# Minibinder design against a Bacillaceae cupin

The target is a Cupin type-2 domain-containing protein from Bacillaceae.

Target sequence: MEQSKRQHVIGDEHMGYSYELLAKSRFSSVEPTIVHVTPKDQNVRHDPYTHTEDEFIYILQGTIELFYDDDTYEMSQGDTAYFKGSKPHLFVPVDNIGAKVLTIFIENP

Starting binder: GVELTRAPHENSERERAETIAAFLRRRLRDVDVYVGFSEDEDVFSVYVVFGEARELTPGVDDIDESDLRSDQFLRIRIPDV

Predicted complex (target, then binder):
């Protein structure tokens, strides 16, 4: 599986990828990751992103705007979203604190 | 569409893990999902348990990772923020 499917995620891609696999399981249909959303004053704009997996997110810390298929949803600690990854989406920073987002990719059968 | 859920208050670390576990129970098939706390790491984790290991009796809200073989579960460690 190429990591290139996730190149358009907002934030520091290598930081998000470095936290995502604490799993010891042989089952790979569920892929957890931590995405660090860089503070707005440090952020570089990225194009929306797509992939084949469905995606669940839980906001661990901070606030983001979730861009999804031309809609925007403000989300803060404890909020969740579940959506099809095949639609354009992006985690957009809203302040100079940034955010941490637990993201779980779920392969469709 | 986006299935969006708003937290009515700031979640505790246990509530965070329980929220994630509830989502996984709803979406995954042929698994059991548990929340466990690691005293050594001082964090909650969500465990997704497969196959015959699912025969573990879930009368307890917590799970001890040492009761499972490494090929029987996925652990999602939820870091401190």
């Amino acid at each position: 599986m190429e990591q290139s499917k996730r190149q358009h995620v907002i934030g520091d891609e290598h930081m998000g990828y470095s936290y995502e696999l604490l799993a010891k399981s042989r089952f790979s249909s569920v892929e957890p990751t931590i995405v660090h959303v860089t503070p707005k004053d440090q952020n570089v704009r990225h194009d929306p992103y797509t992939h084949t997996e469905d995606e669940f997110i839980y906001i661990l810390q901070g606030t983001i705007e979730l861009f999804y298929d031309d809609d925007t949803y403000e989300m803060s600690q404890g909020d969740t979203a579940y959506f099809k990854g095949s639609k354009p989406h992006l985690f957009v920073p809203v302040d100079n604190i940034g955010a941490k987002v637990l993201t779980i990719f779920i392969e469709n059968p | 569409g986006v299935e969006l859920t708003r937290a009515p208050h700031e979640n505790s670390e246990r509530e965070r893990a329980e929220t994630i576990a509830a989502f996984l129970r709803r979406r995954l098939r042929d698994v059991d999902v548990y929340v466990g706390f690691s005293e050594d790491e001082d964090v909650f984790s969500v465990y997704v348990v497969f196959g015959e290991a699912r025969e573990l009796t879930p009368g307890v809200d917590d799970i001890d990772e040492s009761d499972l073989r490494s090929d029987q579960f996925l652990r999602i460690r939820i870091p401190d923020v």

All structures and binding outcomes here are computed predictions, not measurements.

## 1. V2->I + N11->H + F50->Y + Q72->E

Binder V2 rests on target Y68, Y73 and A81, N11 hydrogen-bonds to target Y58 and Q77, F50 lies against target F27, and Q72 has no steady contact. Predicted binding is up on the start, and this variant becomes the incumbent.

I2 additionally reaches target F83, while H11 keeps both hydrogen bonds and leans on target Y58 and G78. Y50 and E72 only graze the target, so fuller packing at 2 and 11 is the likeliest benefit.

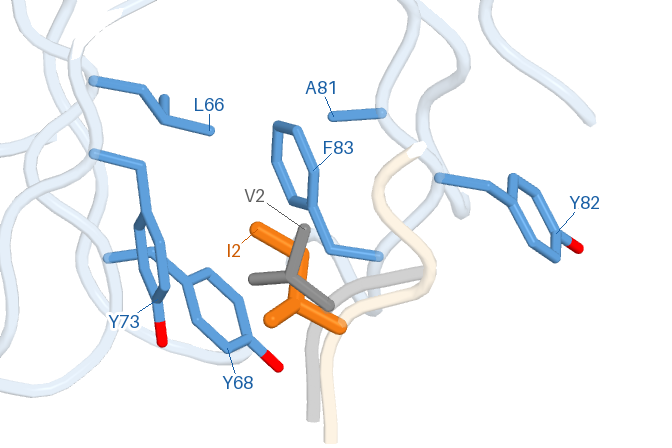
V2->I beside target Y68, Y73, A81 and F83, with the old side chain gray, the new one orange and target residues blue. The close-ups each come from a single predicted structure, whose polar contacts are dashed; the text goes by what most predictions agree on, which may be fewer bonds.

## 2. E3->Q + R16->M + R75->S

Binder E3 pairs backbones with target Y82, helix residue R16 lies across target Y58 and L60, and R75 brushes the target. Predicted affinity goes down.

Q3 preserves the pairing, but M16 misses target L60 and S75 makes no steady contact. The lost reach at 16 may contribute.

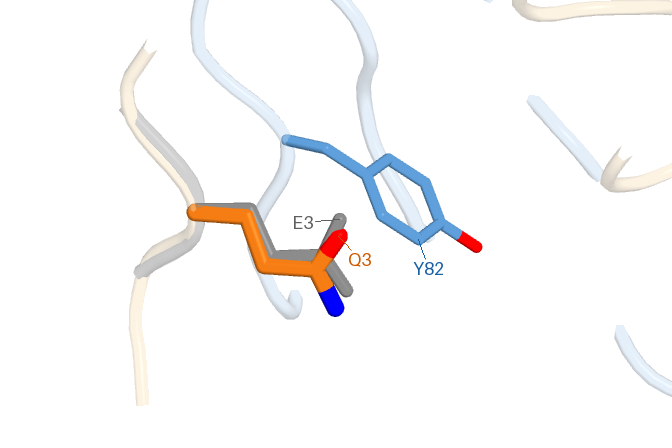
E3->Q beside target Y82.

## 3. R6->K + L74->K + R75->W

Binder R6 forms a salt bridge with target D79, strand residue L74 contacts target A23 and V30, and R75 is peripheral. The variant is expected to grip more loosely than the incumbent.

K6 keeps the bridge and W75 stays marginal. K74 turns to target S25, suggesting that a charge suits the nonpolar patch poorly.

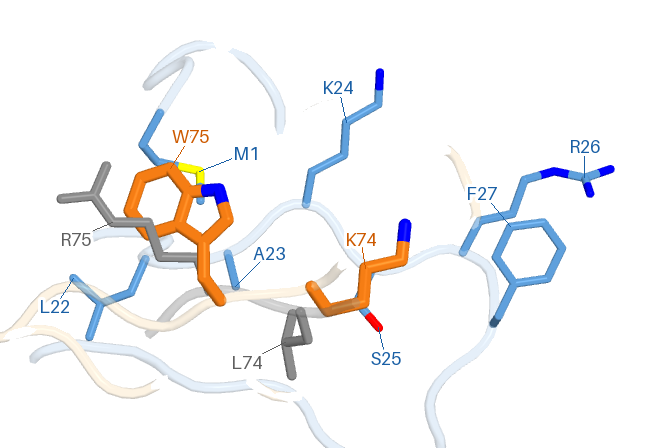
L74->K + R75->W near target L22, A23 and S25.

## 4. F23->D + L24->F + P79->S

In the binder's first helix, F23 sits against target F56, Y82 and I106, and L24 against target I104. Binder P79 touches target I34. Predicted affinity is sharply reduced.

No reliable pose emerges. Burying aspartate among hydrophobic side chains is probably costly, though all three mutations could matter.

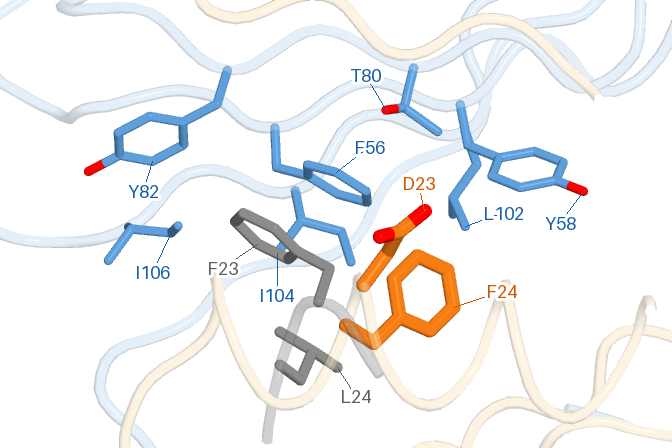
F23->D + L24->F with target F56, Y82, I104 and I106.

## 5. A7->H + R16->L + R75->V + R77->W

Binder A7 touches target G78 and hydrogen-bonds through its backbone to target D79. R16 covers target Y58 and L60, R75 is marginal, and R77 lies near the like-charged target R6. Modelled binding is down against the incumbent.

H7 retains alanine's contacts, and V75 and W77 pair backbones with target K24 and L22, respectively. However, L16 misses target L60, and binder H11 loses its bond to target Q77. The new pairing apparently fails to offset such losses.

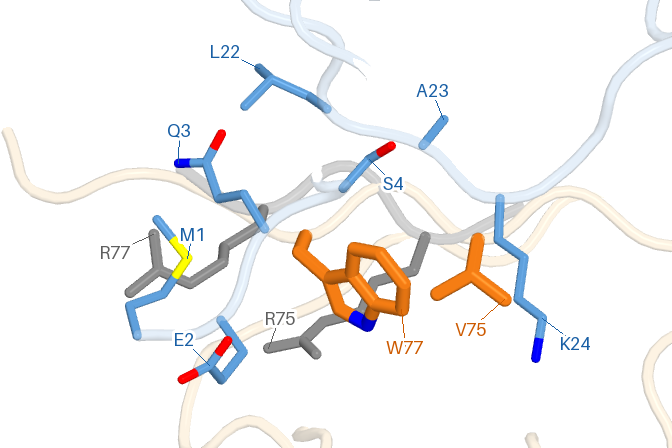
R77->W + R75->V alongside target L22, A23 and K24.

## 6. A7->P + T19->I + R75->Y

Binder A7 supplies the backbone bond to target D79, T19 touches target Y58, and R75 skims the surface. Predicted affinity falls steeply.

I19 stays on target Y58 and Y75 meets target K24. P7 loses the D79 bond, and binder H11 its bond to target Q77. Proline has no backbone NH and restricts the loop, a plausible cause.

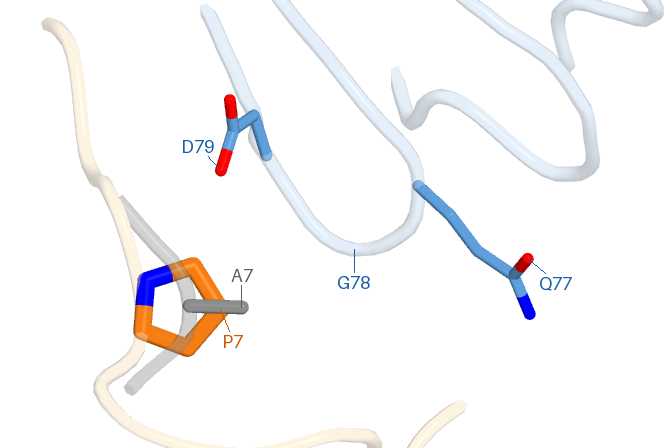
A7->P beside target Q77, G78 and D79.

## 7. F23->E + L28->F + P79->V

Binder F23 occupies the patch around target F56, L28 touches target V30, and P79 meets target I34. The computed grip is far looser than the incumbent's.

The pose shifts. F28 spreads over target V30, P32 and I104, but E23 retains only target F56, V79 detaches, and binder H11 leaves target Y58 and Q77. Again, an acid at 23 is the main suspect.

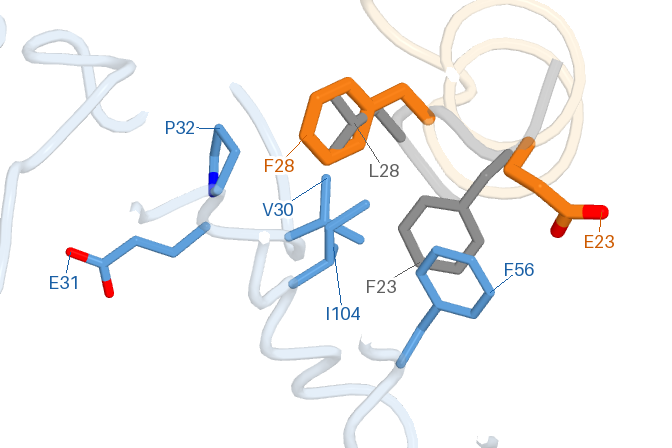
L28->F + F23->E near target V30, P32, F56 and I104, with the old binder laid onto the new pose.

## 8. T19->I + E55->R + D80->N

Binder T19 lies against target Y58, while E55 and D80 make no steady contact. Predicted affinity improves, and this variant is the new incumbent.

I19 offers target Y58 a more hydrophobic partner, and R55 and N80 remain off the interface. Binder V48 gains target F27, while H11 gives up target Q77. Better packing or the removal of negative charge could help, but neither is isolated, and T19->I was also part of the losing step 6.

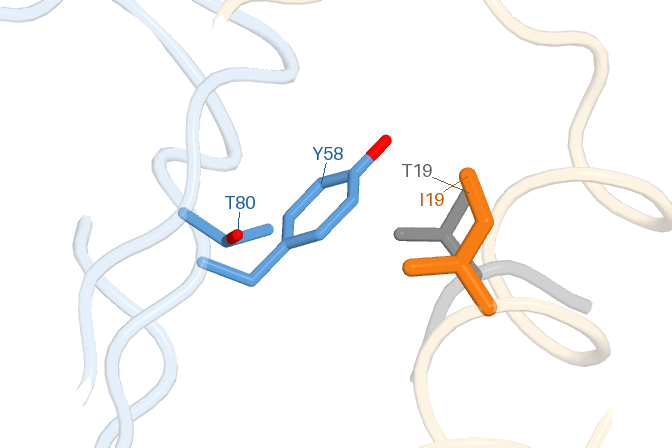
T19->I beside target Y58 and T80.

## 9. E3->K + I20->F + R27->M

Binder E3 and R27 both rest on and hydrogen-bond to target Y82, and I20 touches target L102. Modelled binding is far below the incumbent's.

F20 contacts target F56, Y58, L102 and I104. Yet K3 keeps only the backbone pairing, M27 loses its hydrogen bond, and binder V48 and L74 leave target F27 and V30. The larger ring may disturb how the helix sits.

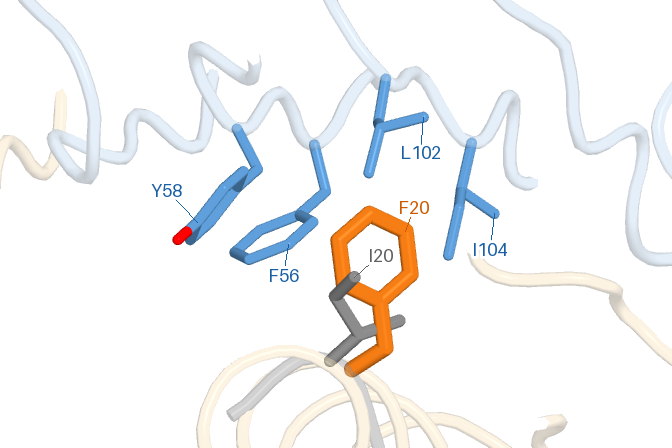
I20->F among target F56, Y58, L102 and I104.

## 10. T5->S + I20->M + I78->L

Binder T5 pairs backbones with target T80, I20 meets target L102, and I78 grazes target L60. Predicted affinity drops markedly.

S5 keeps the pairing, M20 adds target I104, and L78 grazes target L102. The contacts do not explain the drop.

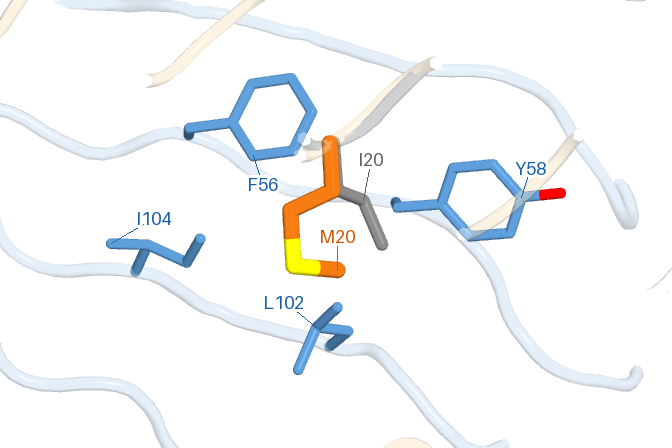
I20->M with target F56, Y58, L102 and I104.

## 11. L4->Y + V31->L + V48->Y + R75->L

Binder L4 nestles against target Y73 and M75, V31 and V48 both touch target F27, and R75 brushes target L22. The variant is expected to hold much more loosely than the incumbent.

Y4 keeps leucine's partners and adds a bond to the target E74 backbone, while L75 meets target K24. L31 and Y48 both move toward target V30, so lost packing on F27 may be responsible.

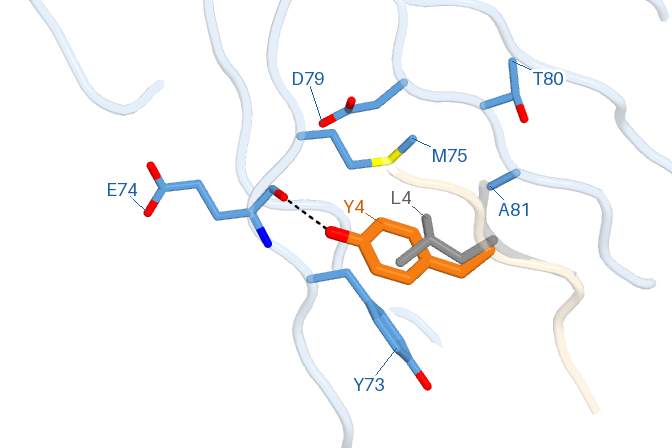
L4->Y beside target Y73, E74 and M75.

## 12. E3->N + R16->D + L28->F

Binder E3 lies on target Y82, R16 spans target Y58 and L60, and L28 contacts target V30 and I106. Predicted affinity is greatly reduced.

F28 adds target F27, but N3 keeps only its backbone pairing. D16 hydrogen-bonds to target Y58 without reaching L60, and binder H11 stops packing on Y58. A short acid seems a poor cover for that surface.

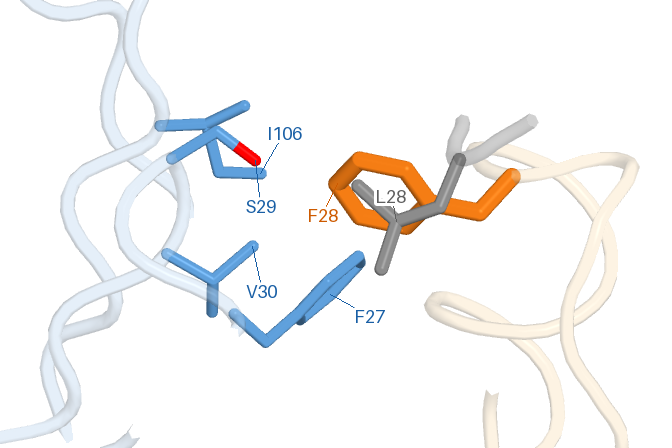
L28->F near target F27, V30 and I106.

## 13. T5->R + R16->I + S45->A

Binder T5 pairs with target T80, R16 covers target Y58 and L60, and S45 has no steady contact. Computed binding is down relative to the incumbent.

R5 preserves the pairing and A45 stays clear. Both I16 and binder V81 lose target L60, and binder V48 loses target F27, which probably outweighs a new bond from binder Y50 to target S28.

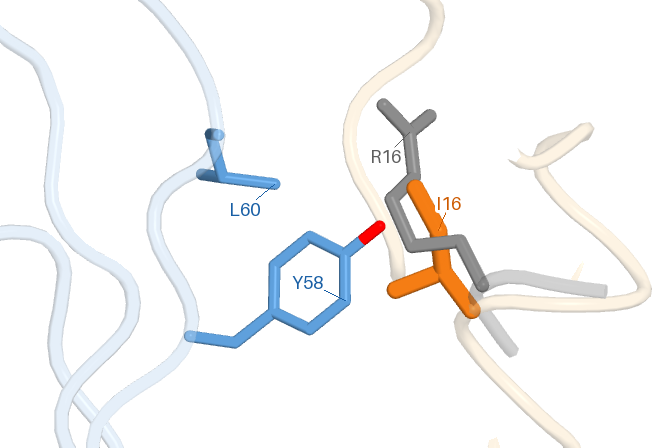
R16->I beside target Y58 and L60.

## 14. E3->L + L4->G + F23->L + V81->A

Binder E3 touches target Y82, L4 target Y73 and M75, F23 target F56, Y82 and I106, and V81 target L60 and Q61. Predicted affinity goes down sharply.

L3 still pairs backbones, but G4 abandons leucine's partners, L23 falls short of target I106, and A81 makes only glancing contact. Shrinking several hydrophobic anchors together likely leaves the interface underpacked.

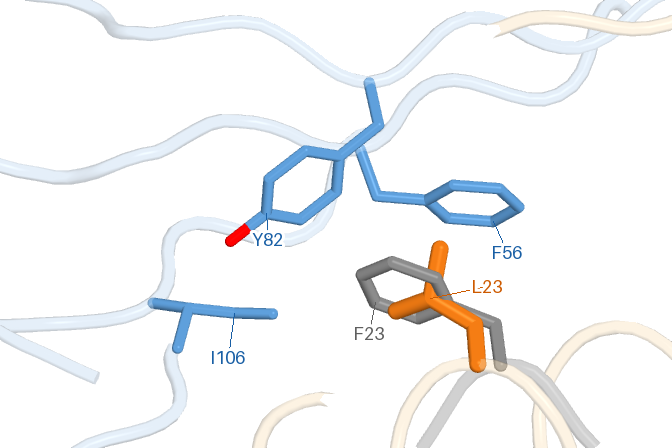
F23->L with target F56, Y82 and I106.

## 15. L4->V + I20->Q + I78->Q

Binder L4 contacts target Y73 and M75, I20 meets target L102, and I78 skims target L60. The modelled grip is far weaker than the incumbent's.

The variant has no dependable pose to inspect. Polar glutamine facing the hydrophobic sheet at position 20 is one possible cause.

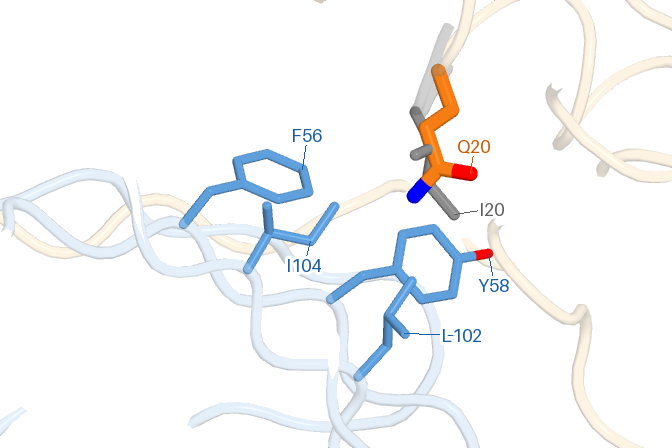
I20->Q near target F56, Y58, L102 and I104, with the variant laid onto the earlier design's pose.

## 16. R16->F + I20->V + D71->L

Binder R16 rests on target Y58 and L60, I20 on target L102, and D71 grazes target R26. Predicted affinity is reduced.

F16 keeps both partners and adds target Q77, so covering L60 is not sufficient. L71 makes no steady contact, and V20 trades target L102 for Y58, which may account for the decline.

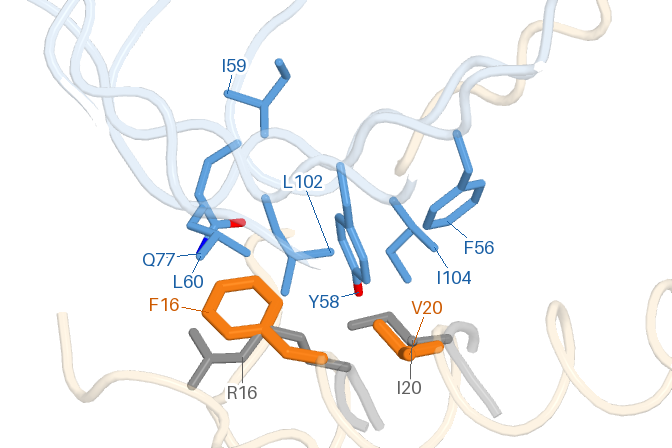
R16->F + I20->V with target Y58, L60, Q77 and L102.

## The best design and what the target wants

The step 8 variant is best overall, with a confidently modelled interface and far stronger predicted binding than the start. It carries V2->I + N11->H + T19->I + F50->Y + E55->R + Q72->E + D80->N.

Final binder: GIELTRAPHEHSERERAEIIAAFLRRRLRDVDVYVGFSEDEDVFSVYVVYGEARRLTPGVDDIDESDLRSDEFLRIRIPNV

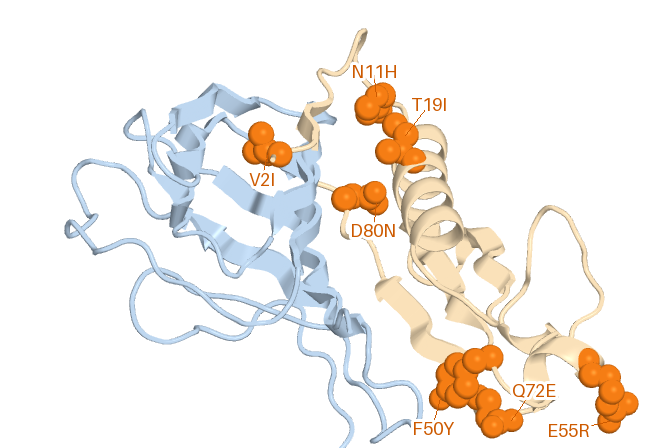
The final complex, with the target pale blue, the binder pale orange and side chains that differ from the start as orange spheres.

Since mutations always came in groups, each positional preference is an inference. The predictions favor an N-terminal strand whose residues 3 and 5 pair with target Y82 and T80. It carries aliphatic I2 and L4 against the target Y73 region, followed by a positive residue at 6 for target D79 and a free backbone NH at 7.

They also favor a helix with a closely fitted, largely hydrophobic face: I20 on target L102, aromatic F23 on target F56, Y82 and I106, and L24 on target I104. Binder H11, R16 and I19 surround target Y58, and R27 hydrogen-bonds to target Y82. Every variant replacing R16, I20 or F23 is predicted to bind more weakly.

At the edges, the preferred design keeps V31, V48 and Y50 on target F27, L28 and L74 on target V30, P79 on target I34, and V81 on target L60. The predictions argue against acids at 16 or 23, lysine at 74, proline at 7, and enlarging side chains merely to add contacts.